# Editing an antibody Fv against an SDR family oxidoreductase

The target is an SDR family NAD(P)-dependent oxidoreductase from Bacillota.

Target sequence: MKNILITGAANGIGYYLARQLLSEGYNVTVLDLKTDNLSSLCEEYDSLFSLTCDVRDLKQMEICVSKSVKKYGSIDCAVHNA

Starting Fv, with heavy (H:) and light (L:) chains each numbered sequentially: VH: QVQLVQSGAEVKKPGSSVKVSCKASGGIFRALDISWVRQAPGQGLEWMGWISIAEDETNYAQKFQGRVIITADESSNTAYMELNSLKSEDTAVYYCAKVYSNQYDVKLNVIFGFFNIWGQGTMVTVSS VL: DIVLTQTPLSLPVSLGDQASISCRSSQSLLHSNGNNYLHWYLQKPGQSPKLLIYKASNRASGVPDRFSGSGSGTDFTLKISRVEAEDLGVYFCSQSVTTDSVTFGAGTKLELK

The two are predicted to dock like this:
Amino acid sequence: MKNILITGAANGIGYYLARQLLSEGYNVTVLDLKTDNLSSLCEEYDSLFSLTCDVRDLKQMEICVSKSVKKYGSIDCAVHNA
Amino acid sequence: QVQLVQSGAEVKKPGSSVKVSCKASGGIFRALDISWVRQAPGQGLEWMGWISIAEDETNYAQKFQGRVIITADESSNTAYMELNSLKSEDTAVYYCAKVYSNQYDVKLNVIFGFFNIWGQGTMVTVSS
Amino acid sequence: DIVLTQTPLSLPVSLGDQASISCRSSQSLLHSNGNNYLHWYLQKPGQSPKLLIYKASNRASGVPDRFSGSGSGTDFTLKISRVEAEDLGVYFCSQSVTTDSVTFGAGTKLELK
């Protein structure tokens, strides 16, 4: 099962990309400064992992990537949408 | 969707141990956080602890620290709760539940800690 | 430990009534992220608990819109606008403001008069 990482998916385009990938059976990790609007989608899809973090902070990015990899395996694709 | 199916009812003597199983299906087992909650007859709910399988990390309620061991086996997609040194007051239905862990704030180290999917429960009776 | 006090402990109703259940916390459940970590479960006779409301006011998937949650800090309310037979059972509030401590209220039994 593929693990797709998307930055900035709290906005319209990133959000719709995440929804589409989830509906197709991918595991999706979303990184954003604010993720409150993702709560319903996270409840709907066990395969969505939402991480509130500052992607400009290297330490936070390392934590985010590590948690994604521990949960879903190596990242197959990263989409920088910020 | 994730389903949790628990092992059957058990009758135990005081001083012994019980190990209740919780088999998961319909998801990625490694991605699950599994909590254990018990309910004595006619009583409320009591949280015992949880495991993050991906993080290989456990947290136990202070009341059960030292008596409970929560583990997971990825080869069988099964989580376990073992309770040692059983007493009559440990007579209860034991539930496993999936912890909502799909959102995490890296700066605040916060998970939500609510249980969105529950197993059917396992009655454990402790009597001499 | 954070203590949750539910009132009433028993709530007799007729079908179609509005019902209101209170949960009061010994400490604030409002986290610095702006969320209240207070959740509501329904346990029907002979069944496992089921999630109704998470983070004070969010309905879980499949929960009818006659259920609503409100409140912040230490005082929370679950309302049922029109009680149906399937709503009967015991309602528990729960808090999880820290990752190593989950506690439950004692429960409120919603039952027919």

All structures and effects here come from comparing computer predictions, and none is measured.

## The heavy-chain loops

The first edit is H:A31E, at a CDR-H1 alanine that packs on target K71 and Y72 and hydrogen-bonds to K71 through its backbone. With this edit, affinity for the target will probably decrease. The glutamate keeps the hydrogen bond but no longer packs on K71, while H:I28 loses target Y72 and H:A54 loses K70. A larger, charged side chain seems to fit poorly here, despite the nearby lysines.

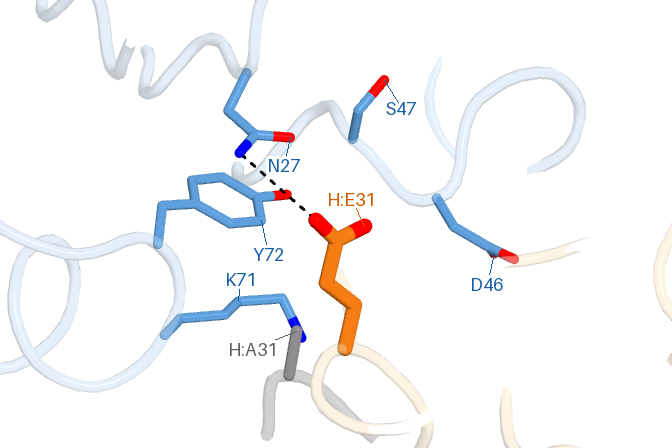
H:A31E near target K71 and Y72, with the old side chain gray, the new one orange and target residues blue. Each close-up shows one of several predicted models, with close polar atoms joined by dashes; a bond that most other predictions lack is treated as absent in the text.

H:V99L/Y100F changes CDR-H3, where H:V99 makes no steady contact and H:Y100 packs on target C42 and E43. Under these edits, the interface is predicted to become stronger, and the variant becomes the parent sequence. Phenylalanine keeps the same packing, so the hydroxyl appears dispensable, and leucine stays out of contact. The contacts do not reveal which edit helps.

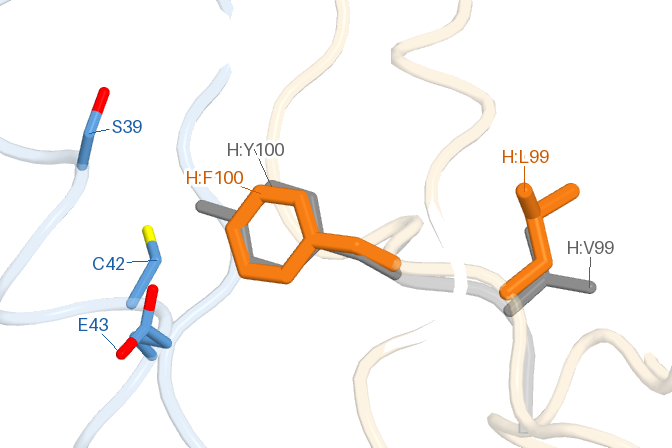
H:V99L/Y100F with target S39, C42 and E43.

Next comes H:A54W/N102T/Y104W/V106H. H:A54 packs on target K70 and K71, and H:N102 hydrogen-bonds to the backbone of Y45, D46, L48 and S50. H:Y104 and H:V106 pair backbone to backbone with the target strand at S50 and T52, their side chains resting on residues including L51 and I63, respectively. The combination greatly weakens predicted binding. H:W54 gains packing, but all those hydrogen bonds disappear, suggesting that added bulk cannot replace the strand pairing.

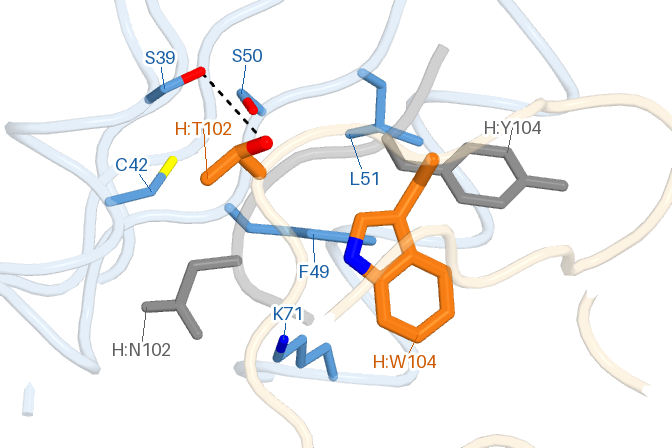
H:N102T and H:Y104W near target C42, F49, S50 and L51, with the old binder laid onto the new pose.

## Around target residues 35 to 43

L:N35Y replaces a CDR-L1 asparagine that only grazes target D36. In the event of this edit, affinity will probably stay put, and the parent sequence is retained. The tyrosine hydrogen-bonds to D36, and L:Y54 gains a bond to target E43. Such bonds may do little more than replace bonds to water.

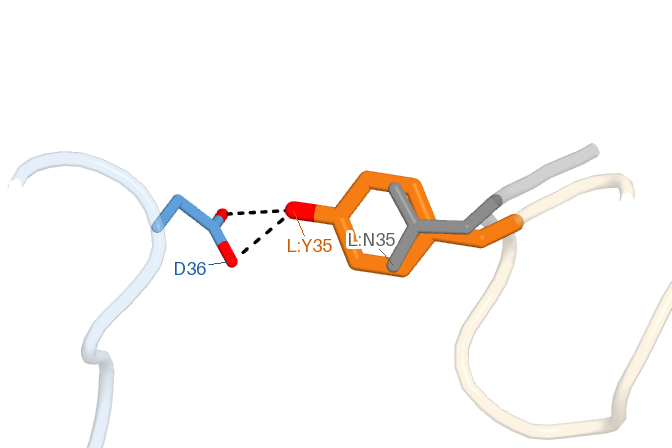
L:N35Y beside target D36.

H:Q103I alters a glutamine that hydrogen-bonds to target S39, S50 and the T35 backbone. Under this edit, the modelled interface becomes weaker. Isoleucine still packs on S39 and C42 but cannot make those bonds, and H:N102 loses its bond to target Y45. This site appears to need a polar tip.

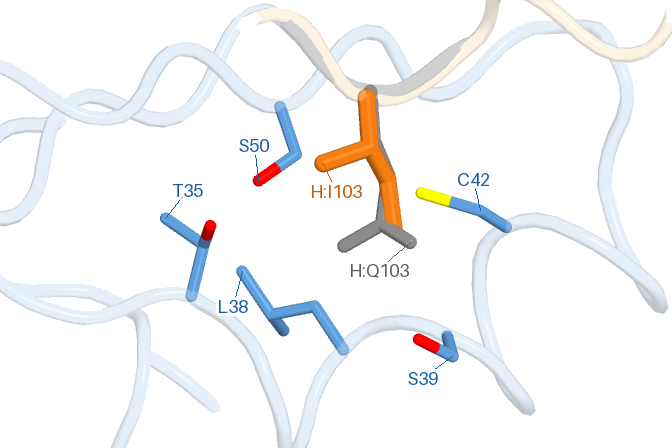
H:Q103I among target T35, S39, C42 and S50.

H:G113R with L:N35Y/N58T/V97L revisits the asparagine near target D36 and changes three residues with no steady contact. Together they strengthen predicted binding, and all are carried forward. L:Y35 again bonds to D36, while L:Y54 bonds to and packs on target E43. Since L:N35Y alone is neutral, the gain probably requires at least one of the others, although they remain out of contact.

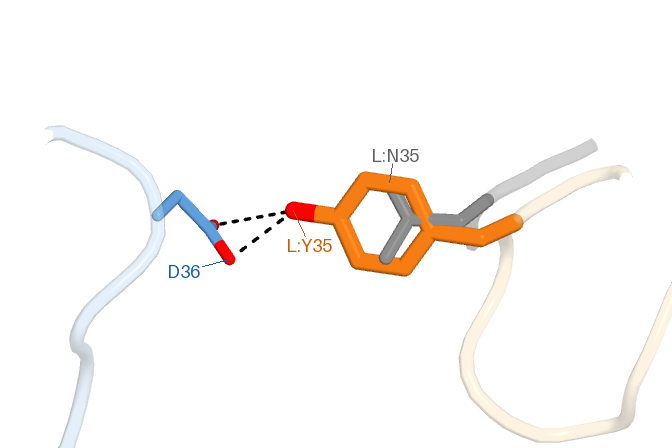
L:N35Y, as part of the combined variant, beside target D36.

## The target strand and neighboring lysines

In H:A54E/Y104Q, the alanine being replaced packs on target K70, and the tyrosine on F49, L51 and K67. With these edits, affinity will probably decrease. Glutamine preserves the strand pairing and hydrogen-bonds to K67, but H:E55 loses its salt bridge to that lysine, and H:E54 only packs on K70. The broken bridge or the missing aromatic ring could explain the cost.

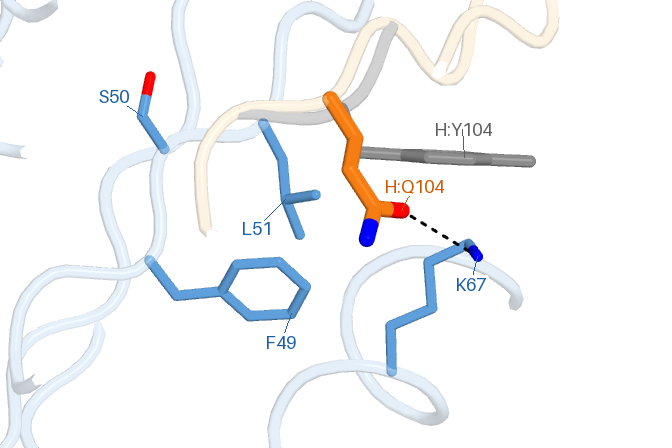
H:Y104Q with target F49, S50, L51 and K67.

H:S101P/N102Q changes a serine that brushes target F49 and K71, along with the asparagine that grips the target backbone. Under this pair, the interface is expected to become much weaker. Proline packs on C42 and glutamine on F49, but the hydrogen bonds at H:102 vanish. A longer amide may overshoot its partners, or proline may distort the loop.

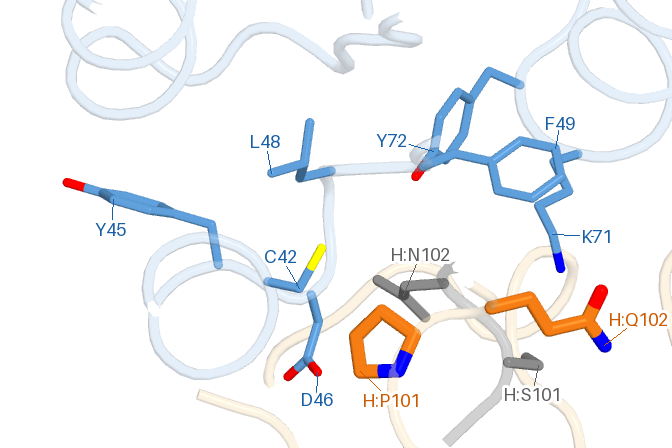
H:S101P/N102Q near target C42, Y45, D46, L48 and F49.

H:E55D/N102Y replaces the same asparagine and shortens the glutamate that forms salt bridges with target K67 and K70. These edits sharply weaken predicted binding. Aspartate hardly reaches the lysines, and tyrosine packs on S39 and C42 without the asparagine's hydrogen bonds. Both losses plausibly contribute.

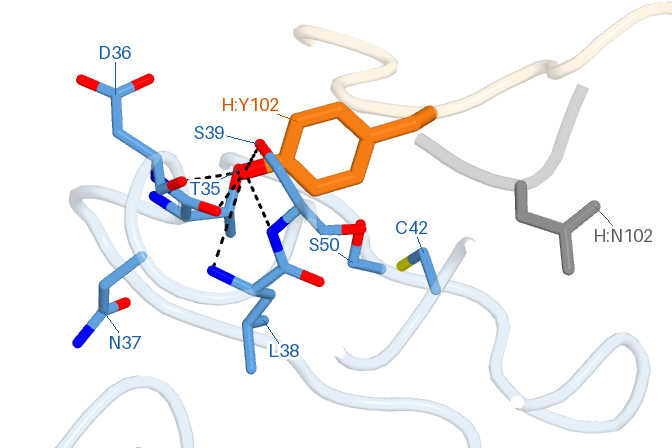
H:N102Y near target S39, C42 and S50.

H:A54S/S101T/Y104H/D105E edits the alanine on target K70, the serine near F49, the tyrosine on F49, L51 and K67, and an aspartate on T52. With this set, affinity will probably fall. Strand pairing survives, and H:E105 still packs on T52. However, histidine loses F49, H:S54 makes only glancing contact, and H:E55 loses its K67 bridge. Reduced packing and charge pairing may be responsible, though no edit is isolated.

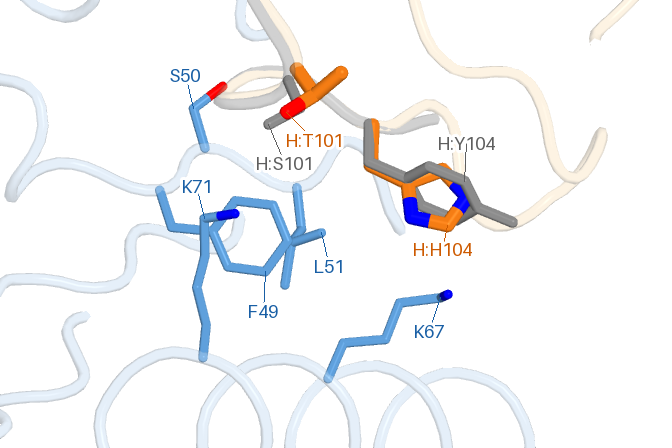
H:S101T and H:Y104H with target F49, S50, L51, K67 and K71.

## The flanks of CDR-H3

H:N116L changes a residue with no steady target contact. Under this edit, the predicted interface becomes stronger, giving a new parent sequence. Leucine packs on target E43, and H:L32 now packs on D46. H:A54 shifts from K70 to K71, and H:N102 trades its bond to the D46 backbone for one to C42. Leucine probably helps by covering the nonpolar stem of E43.

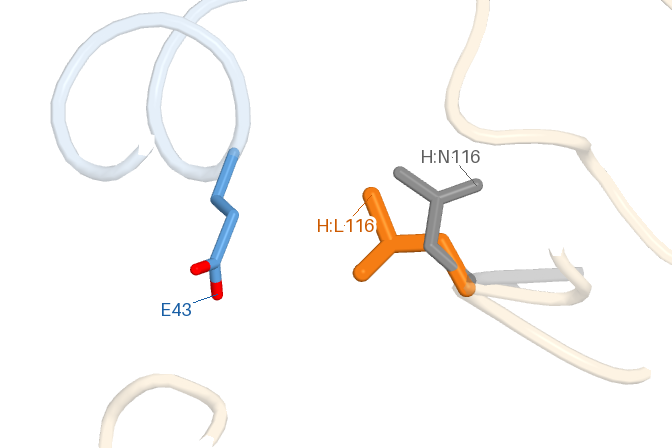
H:N116L beside target E43.

H:L32P/F100W/N102W/L116Y replaces the leucines on target D46 and E43, the phenylalanine on C42 and E43, and the backbone-binding asparagine. The set drastically weakens predicted binding. The model finds no reliable placement for this variant, so its contacts cannot be interpreted. Crowding by the larger rings is one possible cause.

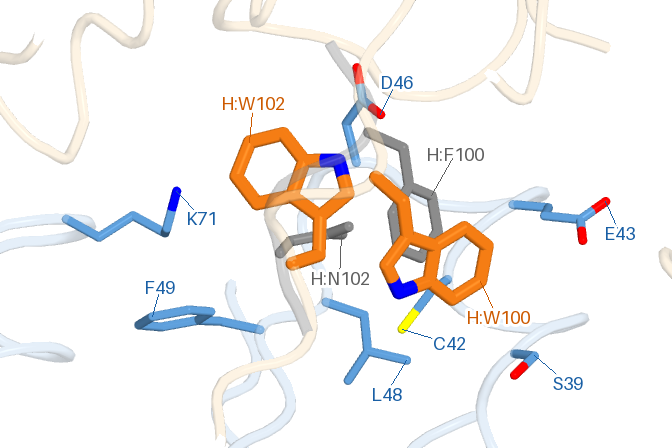
H:F100W and H:N102W in an uncertain pose near target C42, E43, D46 and F49.

H:I111P edits a CDR-H3 residue that does not steadily touch the target. In the event of this edit, affinity will probably decrease. Proline makes no contact either, so the contacts offer no explanation. Its restricted backbone may disfavor the loop's bound shape.

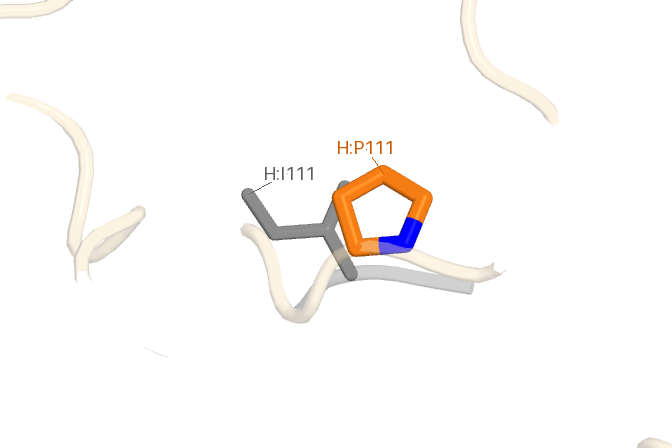
H:I111P, with no target residue close enough to draw.

## CDR-H1 and other contact sites

H:I28T replaces an isoleucine that now packs on target S47. Under this edit, the modelled interface is neither stronger nor weaker, so the parent sequence stays. The packing gives way to a hydrogen bond from the threonine's backbone to target D46, apparently an even exchange.

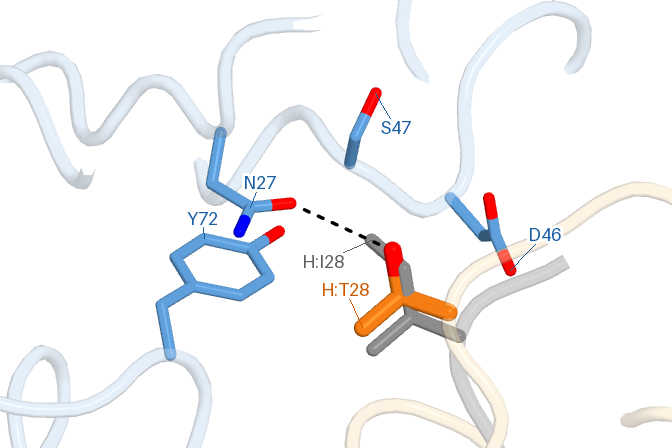
H:I28T near target D46 and S47.

H:I28F/A54P/S101K/V106F changes that isoleucine, the alanine on target K71 and a serine without steady contact. It also replaces the valine that pairs with target T52 and nestles among L51, C53, Q60, I63 and C64. The combination greatly weakens predicted binding. H:F28 moves to Y72, H:P54 stays on K71, and H:K101 skims F49. H:F106 loses both the pocket and the backbone pairing, retaining only packing on T52. The ring is probably too large, though the other edits may share the blame.

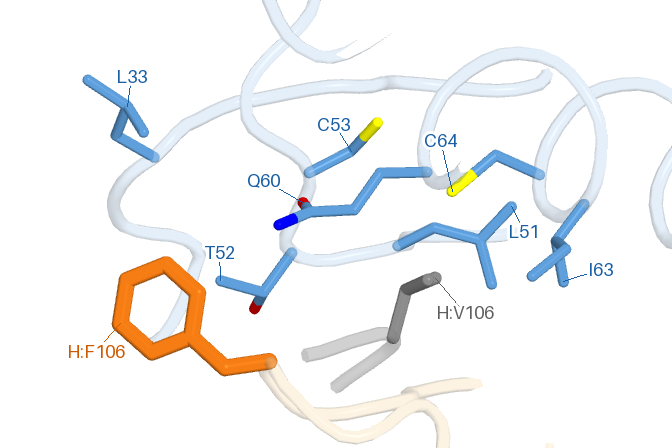
H:V106F with target L51, T52, C53, Q60, I63 and C64.

## What the target wants

The best design carries H:V99L/Y100F/G113R/N116L and L:N35Y/N58T/V97L. Its interface is confidently modelled, and its predicted binding is far better than that of the starting Fv.

Final sequence: VH: QVQLVQSGAEVKKPGSSVKVSCKASGGIFRALDISWVRQAPGQGLEWMGWISIAEDETNYAQKFQGRVIITADESSNTAYMELNSLKSEDTAVYYCAKLFSNQYDVKLNVIFRFFLIWGQGTMVTVSS VL: DIVLTQTPLSLPVSLGDQASISCRSSQSLLHSNGYNYLHWYLQKPGQSPKLLIYKASTRASGVPDRFSGSGSGTDFTLKISRVEAEDLGVYFCSQSLTTDSVTFGAGTKLELK

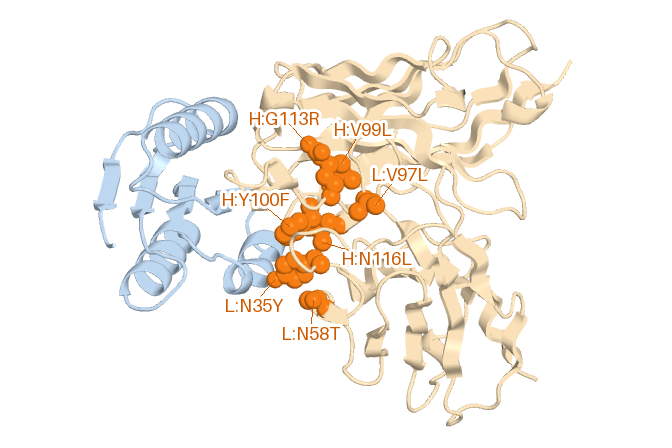
The whole final complex, with the target pale blue, the binder pale orange and side chains that differ from the start as orange spheres.

The predictions favor a CDR-H3 that pairs with the target strand at S50 and T52. They favor asparagine at H:102 to bond with the target backbone, and glutamine at H:103 to reach T35 and S39. They also favor tyrosine at H:104 over L51 and K67, and compact valine at H:106 in the pocket by I63 and C64. Every variant replacing H:N102 fares far worse, although positions H:102, H:104 and H:106 are only ever changed alongside others.

Around this core, the predictions favor nonpolar cover for target C42 and E43 from H:F100 and H:L116. Near the target lysines, they favor alanine at H:31 and probably H:54, with glutamate at H:55 long enough to reach K67 and K70. H:28 tolerates isoleucine or threonine, and an extra hydrogen bond from L:35 brings no clear gain alone. The changes to avoid are prolines in CDR-H3, bulky rings at H:102 or H:106, and edits that give up buried hydrogen bonds for packing alone.